The target is a VOC domain-containing protein, a member of a superfamily whose small domains are built from paired beta strands; the sequence below may be one domain of a longer chain.

Target sequence: MILNHVSVGASDVVKAVGFYDSVLSTLSIKRAHYIENIAAAYGENFEFWVGSPCEGKATSSNGAHVAFNAPSKEAVDQFYARAIELGGSCAGKPGLRPEYGEAYYAAFVRDLDGNKIEAVSM

The site is made of strands and the loops beside them. The strands supply Ser7, Val8, His33, Ile35, Ile38, Ala39, Trp49, Val50 and Gly51. The loops supply Asn4, His5, Glu36, Asn37, Glu44, Asn45, Phe46, Ser52, Pro53 and Cys54. It is a mixed surface, with greasy and aromatic patches next to polar groups and two acids.

The binder is a nanobody, a single antibody domain that reaches its target mainly through three variable loops. Numbering simply runs along each chain as shown.

Starting nanobody: DVQLVESGGGLVQAGGSLRLSCAASGFTYSIDFSYWGRQAPGKGREWVSGIIEGAGFMAYASSVKGRFTISRDNAKNTLYLQMNNLKPEDTALYYCVKGVMIRDPKTGKPEVVEYWGQGTQVTVSS

A model of the two together, with the target as the first chain:
Amino acid sequence: MILNHVSVGASDVVKAVGFYDSVLSTLSIKRAHYIENIAAAYGENFEFWVGSPCEGKATSSNGAHVAFNAPSKEAVDQFYARAIELGGSCAGKPGLRPEYGEAYYAAFVRDLDGNKIEAVSM
Amino acid sequence: DVQLVESGGGLVQAGGSLRLSCAASGFTYSIDFSYWGRQAPGKGREWVSGIIEGAGFMAYASSVKGRFTISRDNAKNTLYLQMNNLKPEDTALYYCVKGVMIRDPKTGKPEVVEYWGQGTQVTVSS
């Protein structure tokens, strides 16, 4: 695994943690650490972080996204549904993406700050 | 042994300023994050401001944003809190917390170990 960790910015960390706690739980990904009002880490190896940037407002880069491994197609569906329920927006409905692989099943959403995230089952 | 020692507290009039320091010693690992918290008499703990070095995160509680500034001097291994325009509501015991992320040598899994200072009293009179 070539990535040690990835981070995204949030303008309201408390709200972002509420979003990610619930949404990532659909993929069996737990919050590993929380530094109150600053940042939270997810995954056994602290692979994904969400937090308040040191400089300026939280922004999202056009063309960037973070993909999470999902244990099943059902988890991908639940990830998408939960993200929409909590105020995220659709960036790609759950479905097969044969152009990426015949078993590639994925959904894409934007979080509360516009960061694009994906759940994928293979 | 690991030690965190806060200083710079005291009695100050409303509208005044204080600069708190948190000097760290005895750490055998790099410090990964630091923050200030406070506890007013008869109240629960409230975080004030913090820094996460590697991820580039920093934040302030809404009650102090614009008045307090967190900073650090890595050469002295010291965390600072500059407190301006102090209000009676800022009266509290101020403490620092520093954390290190270490990996279990057998499993490679990260763990966070937090160290807490004893605190320095800030009293703001009206």

Structures and outcomes alike are computed, resting on a model's judgment of the interface and not on any measurement. The model does not place the starting nanobody on the target with confidence, so its contacts cannot be described. It serves as the first baseline, and each candidate is compared with the best design so far.

The first candidate carries two edits, phenylalanine 33 to arginine in the first loop and methionine 58 to glutamine in the second. The predicted effect is negative, and the baseline stays. Neither version has a reliable pose, so no contact explains the result. Both edits replace a greasy side chain with a polar or charged one, which may suit a site rich in isoleucine poorly, but the two effects cannot be separated.

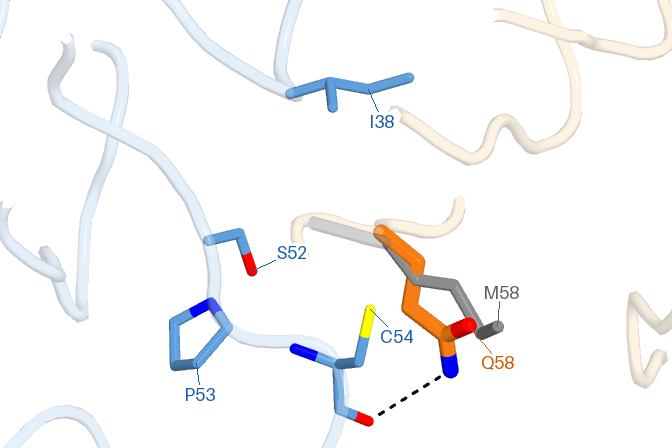
Methionine 58 to glutamine, with the old side chain in gray, the new one in orange and the target's Ile38, Ser52, Pro53 and Cys54 in blue. The close-ups each come from a single predicted structure, whose polar contacts are dashed; some don't hold up in repeat predictions, and the text doesn't count them.

The next candidate changes phenylalanine 57 to methionine, in the second loop. Predicted affinity is lower, and the edit is dropped. The pose is again too uncertain to show what either side chain touches. Methionine is greasy too, but it has no aromatic ring, and that loss may be what matters.

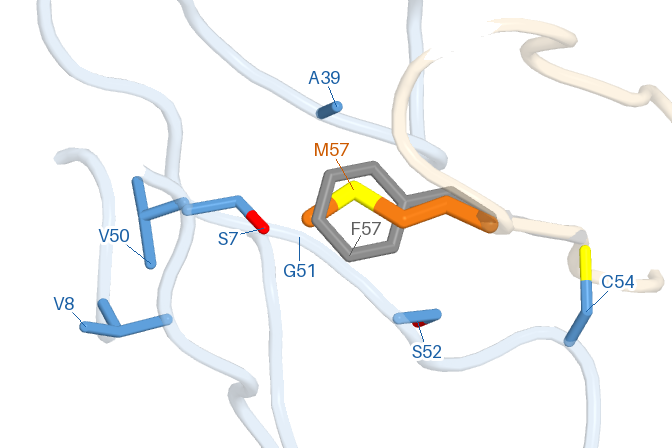
Phenylalanine 57 to methionine, near the target's Ser7, Val8, Ala39, Val50, Gly51, Ser52 and Cys54.

In the third loop, arginine 103 to leucine trades a long positive side chain for a shorter, greasy one. Predicted affinity is essentially unchanged, so the baseline stands. With no dependable contacts before or after, the modest inference is that the charge here is not essential.

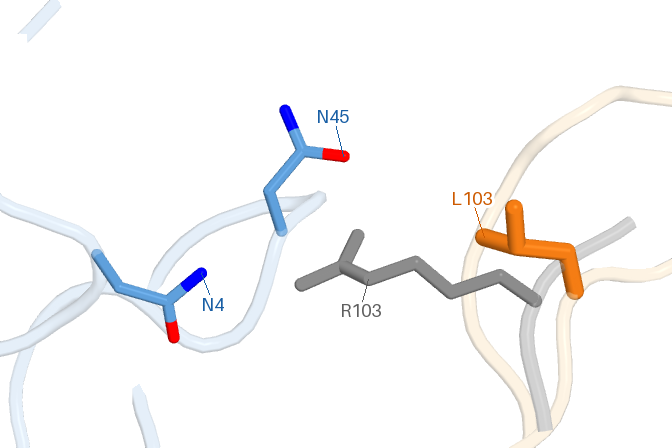
Arginine 103 to leucine, near the target's Asn4 and Asn45.

Four edits arrive together in the next candidate: phenylalanine 33 to threonine, glycine 50 to glutamate, phenylalanine 57 to tyrosine and glycine 108 to threonine. The predicted effect is negative, and none is kept. No trustworthy contacts are available, and the blame cannot be assigned. Losing the ring at position 33 and adding a negative charge at position 50 are both possible contributors.

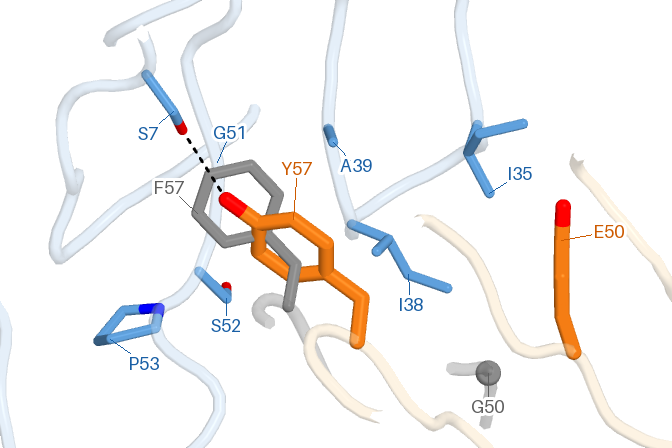
Phenylalanine 57 to tyrosine and glycine 50 to glutamate, near the target's Ser7, Ile35, Ile38, Ala39, Gly51, Ser52 and Pro53.

Another pair follows, phenylalanine 57 to valine and arginine 103 to glutamine. Predicted affinity is lower than the baseline's, which remains in place. The contacts are unresolved on both sides of the comparison. Valine is much smaller than phenylalanine and lacks its ring, a plausible cost, though the glutamine edit has not been tested alone.

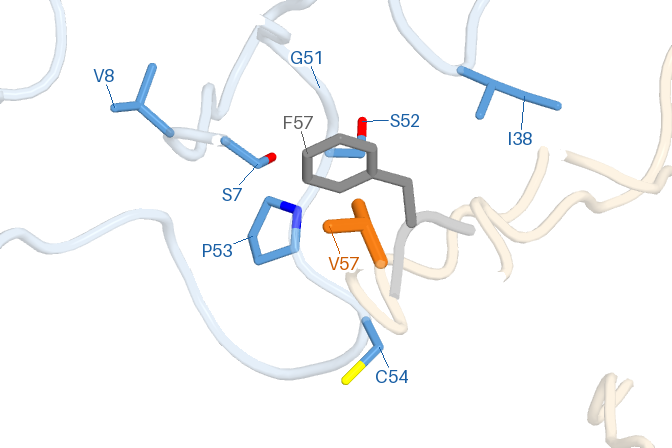
Phenylalanine 57 to valine, near the target's Ser7, Val8, Ile38, Gly51, Ser52, Pro53 and Cys54.

Isoleucine 51 to asparagine, in the second loop, is next paired with arginine 103 to serine. The prediction hardly moves, and neither edit is carried forward. Without a settled pose the contacts offer no explanation. The pair is tolerated as a whole, which again suggests that arginine 103 is replaceable.

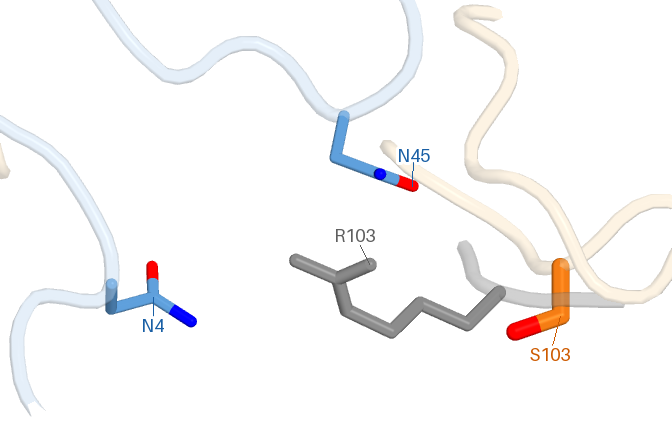
Arginine 103 to serine, near the target's Asn4 and Asn45.

The second loop now takes two neighboring edits, methionine 58 to phenylalanine and alanine 59 to serine. The predicted effect is negative, and the baseline is retained. Again no contacts can be read. Phenylalanine is greasy but bulkier and more rigid than methionine, so hydrophobic character alone may not satisfy position 58; the serine edit could also contribute.

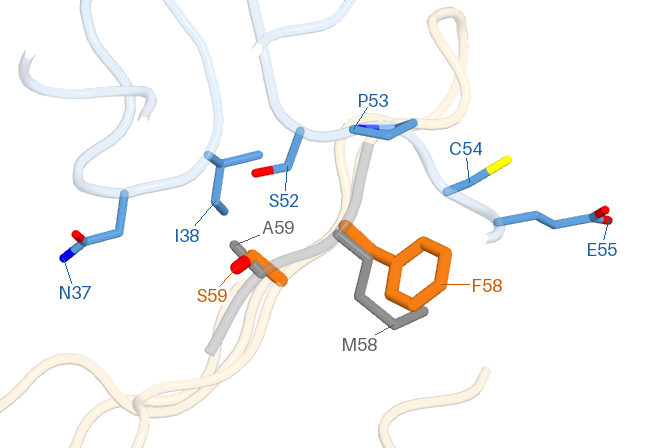
Methionine 58 to phenylalanine and alanine 59 to serine, near the target's Asn37, Ile38, Ser52, Pro53, Cys54 and Glu55.

Tyrosine 35 to asparagine, in the first loop, removes a large aromatic side chain. Predicted affinity stays level, and the baseline does not change. Tyrosine 35 has no reliable contacts to compare, while asparagine 35 only grazes the target's Ile35 and Ile38. A small polar side chain has little to offer two greasy ones, which fits the absence of a gain.

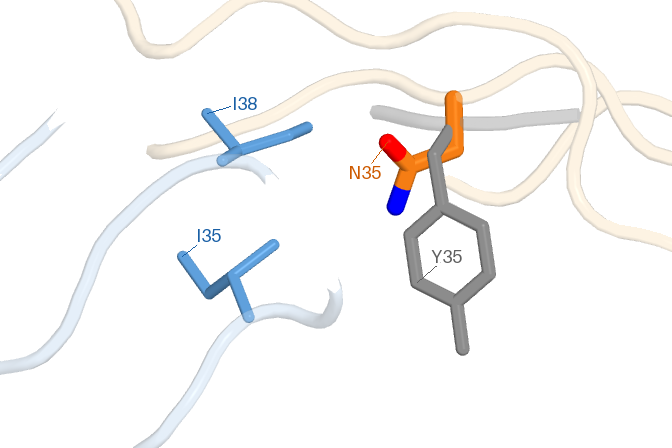
Tyrosine 35 to asparagine, near the target's Ile35 and Ile38.

The next candidate combines isoleucine 51 to leucine with arginine 103 to lysine. No real shift is predicted, and both edits are set aside. In the new model, leucine 51 makes only slight contact with the target's Ile38, while lysine 103 hydrogen-bonds to Asn45 and rests against it. The baseline's own contacts remain unclear, so whether these are new is unknown.

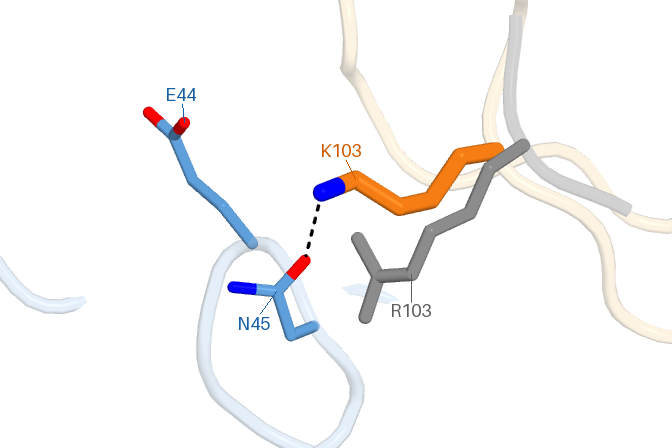
Arginine 103 to lysine, near the target's Glu44 and Asn45, with the old binder laid onto the new pose.

Glycine 50 to threonine and phenylalanine 57 to tryptophan are both second-loop edits. Together they bring lower predicted affinity, and the baseline stays. There is no confident placement to consult. Tryptophan keeps aromatic character but is larger than phenylalanine, so size may count at position 57, although threonine 50 could share the blame.

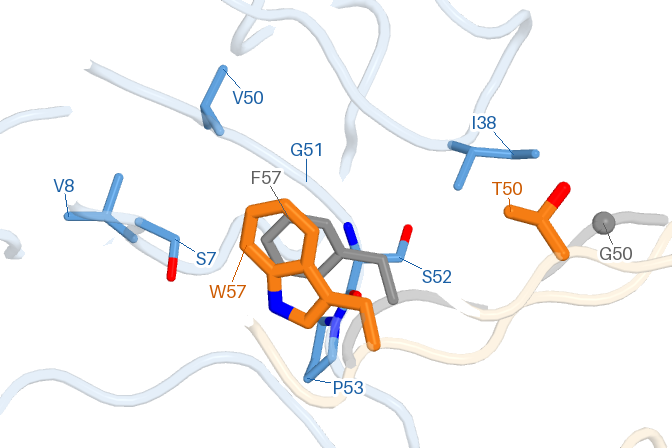
Phenylalanine 57 to tryptophan and glycine 50 to threonine, near the target's Ser7, Val8, Ile38, Val50, Gly51, Ser52 and Pro53.

A single edit in the third loop, proline 110 to lysine, comes next. The predicted effect is positive, and this candidate becomes the new baseline. Proline 110 had no dependable contacts. Lysine 110 hydrogen-bonds to the target's Asn4, its backbone hydrogen-bonds to Asn45, and it packs against Asn45 and Phe46. A long, charged side chain probably suits this polar edge better than proline, which cannot offer a side-chain hydrogen bond.

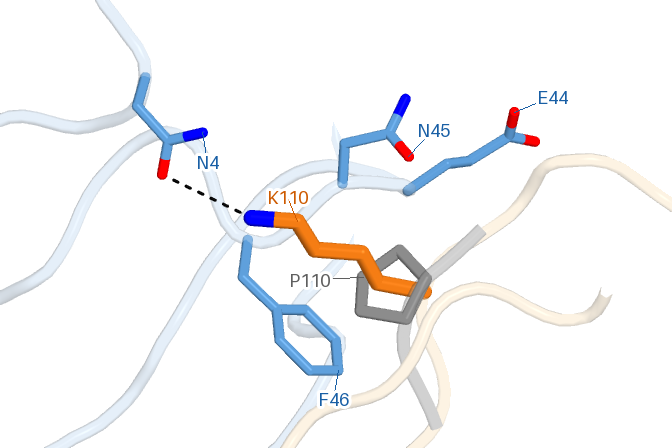
Proline 110 to lysine, near the target's Asn4, Glu44, Asn45 and Phe46.

Serine 34 to methionine, in the first loop, is tried on that new baseline. Predicted affinity is about the same, and the edit is not kept. Neither side chain has a steady contact with the target. Lysine 110's hydrogen bonds to Asn4 and Asn45 disappear from the model, yet the prediction does not fall, and the contacts do not explain why.

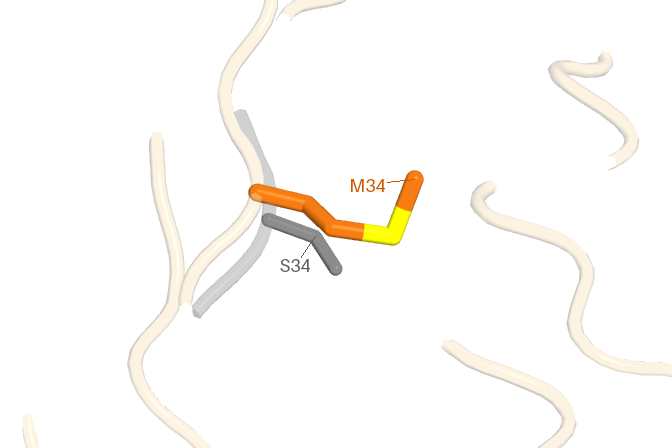
Serine 34 to methionine, with no target residue close enough to be drawn.

Arginine 103 to threonine revisits the third loop. The outcome is neutral, and the baseline holds. Arginine 103 hydrogen-bonds to the target's Asn45; threonine 103 has no steady contact, and lysine 109 also loses its packing on Glu44. That the prediction survives suggests the arginine's hydrogen bond adds little.

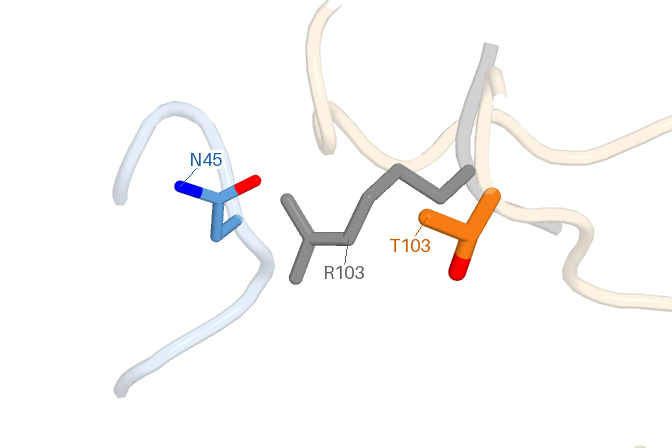
Arginine 103 to threonine, near the target's Asn45.

Four edits are then made at once: phenylalanine 57 to tyrosine, arginine 103 to glutamine, lysine 110 to glutamate and glutamate 111 to leucine. Predicted affinity is far lower, the confident pose is lost, and the baseline is kept. There, phenylalanine 57 packs across Ser7, Val8, Ala39, Trp49, Val50, Gly51 and Ser52, arginine 103 and lysine 110 hold their polar contacts, and glutamate 111 just reaches Phe46. Reversing the charge at position 110, close to the target's Glu44, may hurt, but no single edit can be blamed.

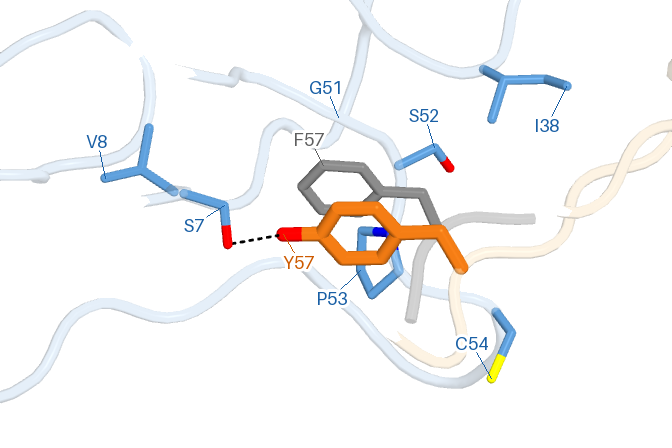
Phenylalanine 57 to tyrosine, near the target's Ser7, Val8, Ile38, Gly51, Ser52, Pro53 and Cys54.

Glycine 56 to tryptophan puts the largest side chain where there was none. Predicted affinity barely changes, and the baseline remains. Glycine 56 shares a backbone-to-backbone hydrogen bond with the target's Cys54. Tryptophan 56 instead packs on His5, Ser7 and Trp49, and alanine 55 gains packing on Cys54, while lysine 110 loses its backbone hydrogen bond to Asn45. The gains and losses may roughly cancel.

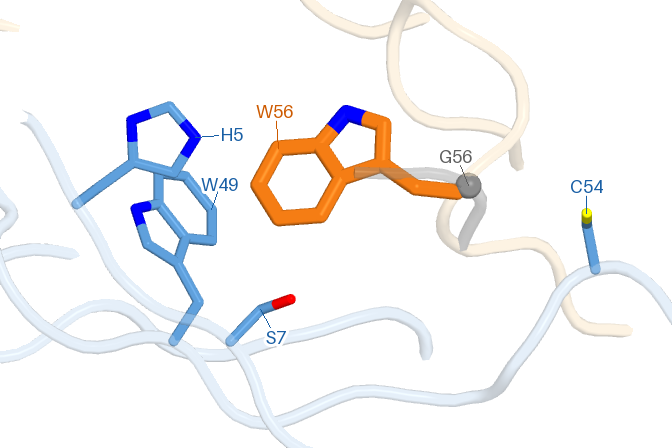
Glycine 56 to tryptophan, near the target's His5, Ser7, Trp49 and Cys54.

One residue earlier, the edit is alanine 55 to leucine. Predicted affinity is far higher, and the candidate becomes the baseline. Alanine 55 only brushes Ser7, whereas leucine 55 packs on Trp49. This comes despite the loss of isoleucine 52's packing on Trp49 and of lysine 109's packing and salt bridge with Glu44. A larger greasy side chain against an aromatic one is the likely benefit.

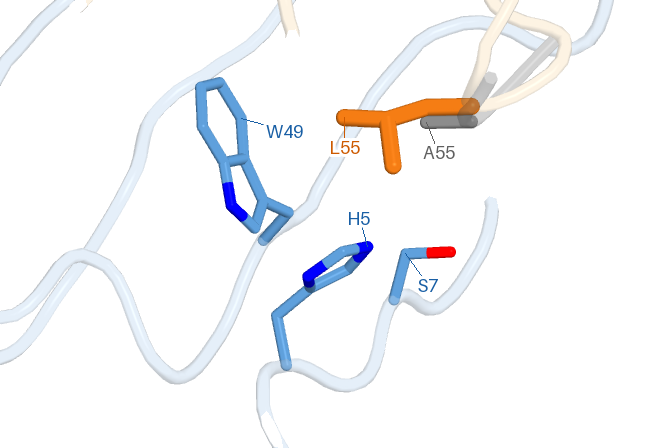
Alanine 55 to leucine, near the target's His5, Ser7 and Trp49.

Serine 30 to aspartate in the first loop is joined by methionine 101 to valine in the third. The predicted effect is positive, and both edits enter the baseline. Aspartate 30 makes slight contact with Asn4, where serine had nothing steady. Valine 101 keeps the packing on Phe46 but gives up Trp49, which isoleucine 31 now covers, and lysine 109 regains its packing and salt bridge with Glu44. These shifts may explain the gain, but the two edits are not separated.

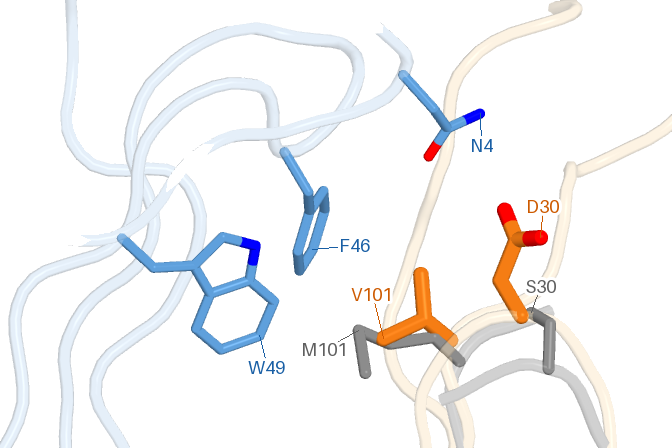
Methionine 101 to valine and serine 30 to aspartate, near the target's Asn4, Phe46 and Trp49.

Another candidate makes four edits: phenylalanine 33 to tyrosine, serine 34 to methionine, glycine 54 to alanine and aspartate 104 to asparagine. Predicted affinity is higher, and all four are carried forward. Tyrosine 33 keeps phenylalanine's packing on His33 and Ile35 and adds a hydrogen bond to His33. Methionine 34 loses serine's faint touch on Ile38, and positions 54 and 104 have no steady contact before or after. Tyrosine's added polar group is the most visible candidate for the gain, but the edits were not tested apart.

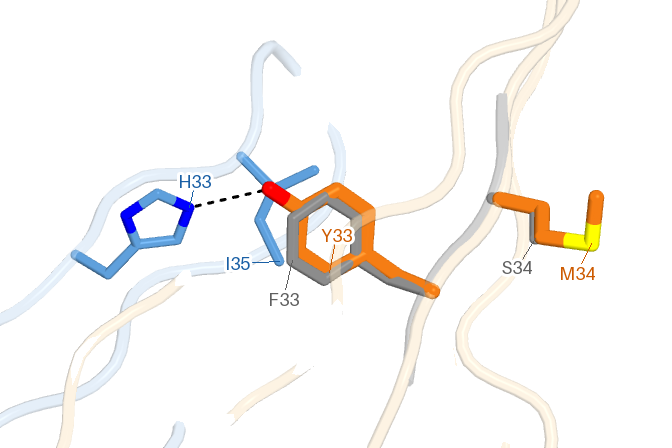
Phenylalanine 33 to tyrosine and serine 34 to methionine, near the target's His33 and Ile35.

This last candidate is the best design overall, with predicted affinity far higher than the start's and a confident modelled interface.

Final nanobody: DVQLVESGGGLVQAGGSLRLSCAASGFTYDIDYMYWGRQAPGKGREWVSGIIEALGFMAYASSVKGRFTISRDNAKNTLYLQMNNLKPEDTALYYCVKGVVIRNPKTGKKEVVEYWGQGTQVTVSS

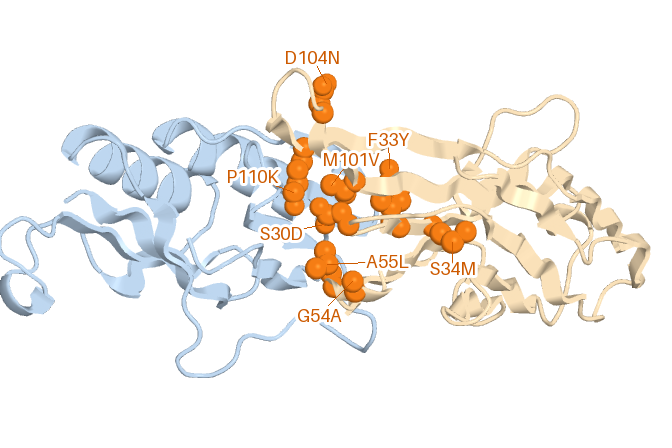
The whole final complex, with the target in pale blue, the binder in pale orange and the side chains that differ from the start as orange spheres.

The predictions favor a binder that covers this target's greasy center and meets its polar edge with matching groups. In the second loop, position 57 carries the broadest contact and favors phenylalanine: methionine alone lowers the prediction, and valine, tyrosine and tryptophan appear only in candidates that fare worse, always with other edits. Position 55 wants a greasy side chain large enough to pack on Trp49, and leucine is the clearest single gain. Methionine 58 is best left alone, since glutamine and phenylalanine both sit in weaker pairs. Glycine 56 can stay, as tryptophan brings no gain.

In the first loop, position 33 appears to favor an aromatic side chain, ideally one that can also hydrogen-bond to His33; arginine and threonine occur only in poorer combinations. In the third loop, lysine 110 suits the edge formed by Asn45 and Phe46, and lysine 109 pairs with the acid Glu44. Avoiding negative charge there is sensible, though glutamate 110 was tested only among other edits. Position 103 is forgiving, so its hydrogen bond to Asn45 is a poor place to look for large gains.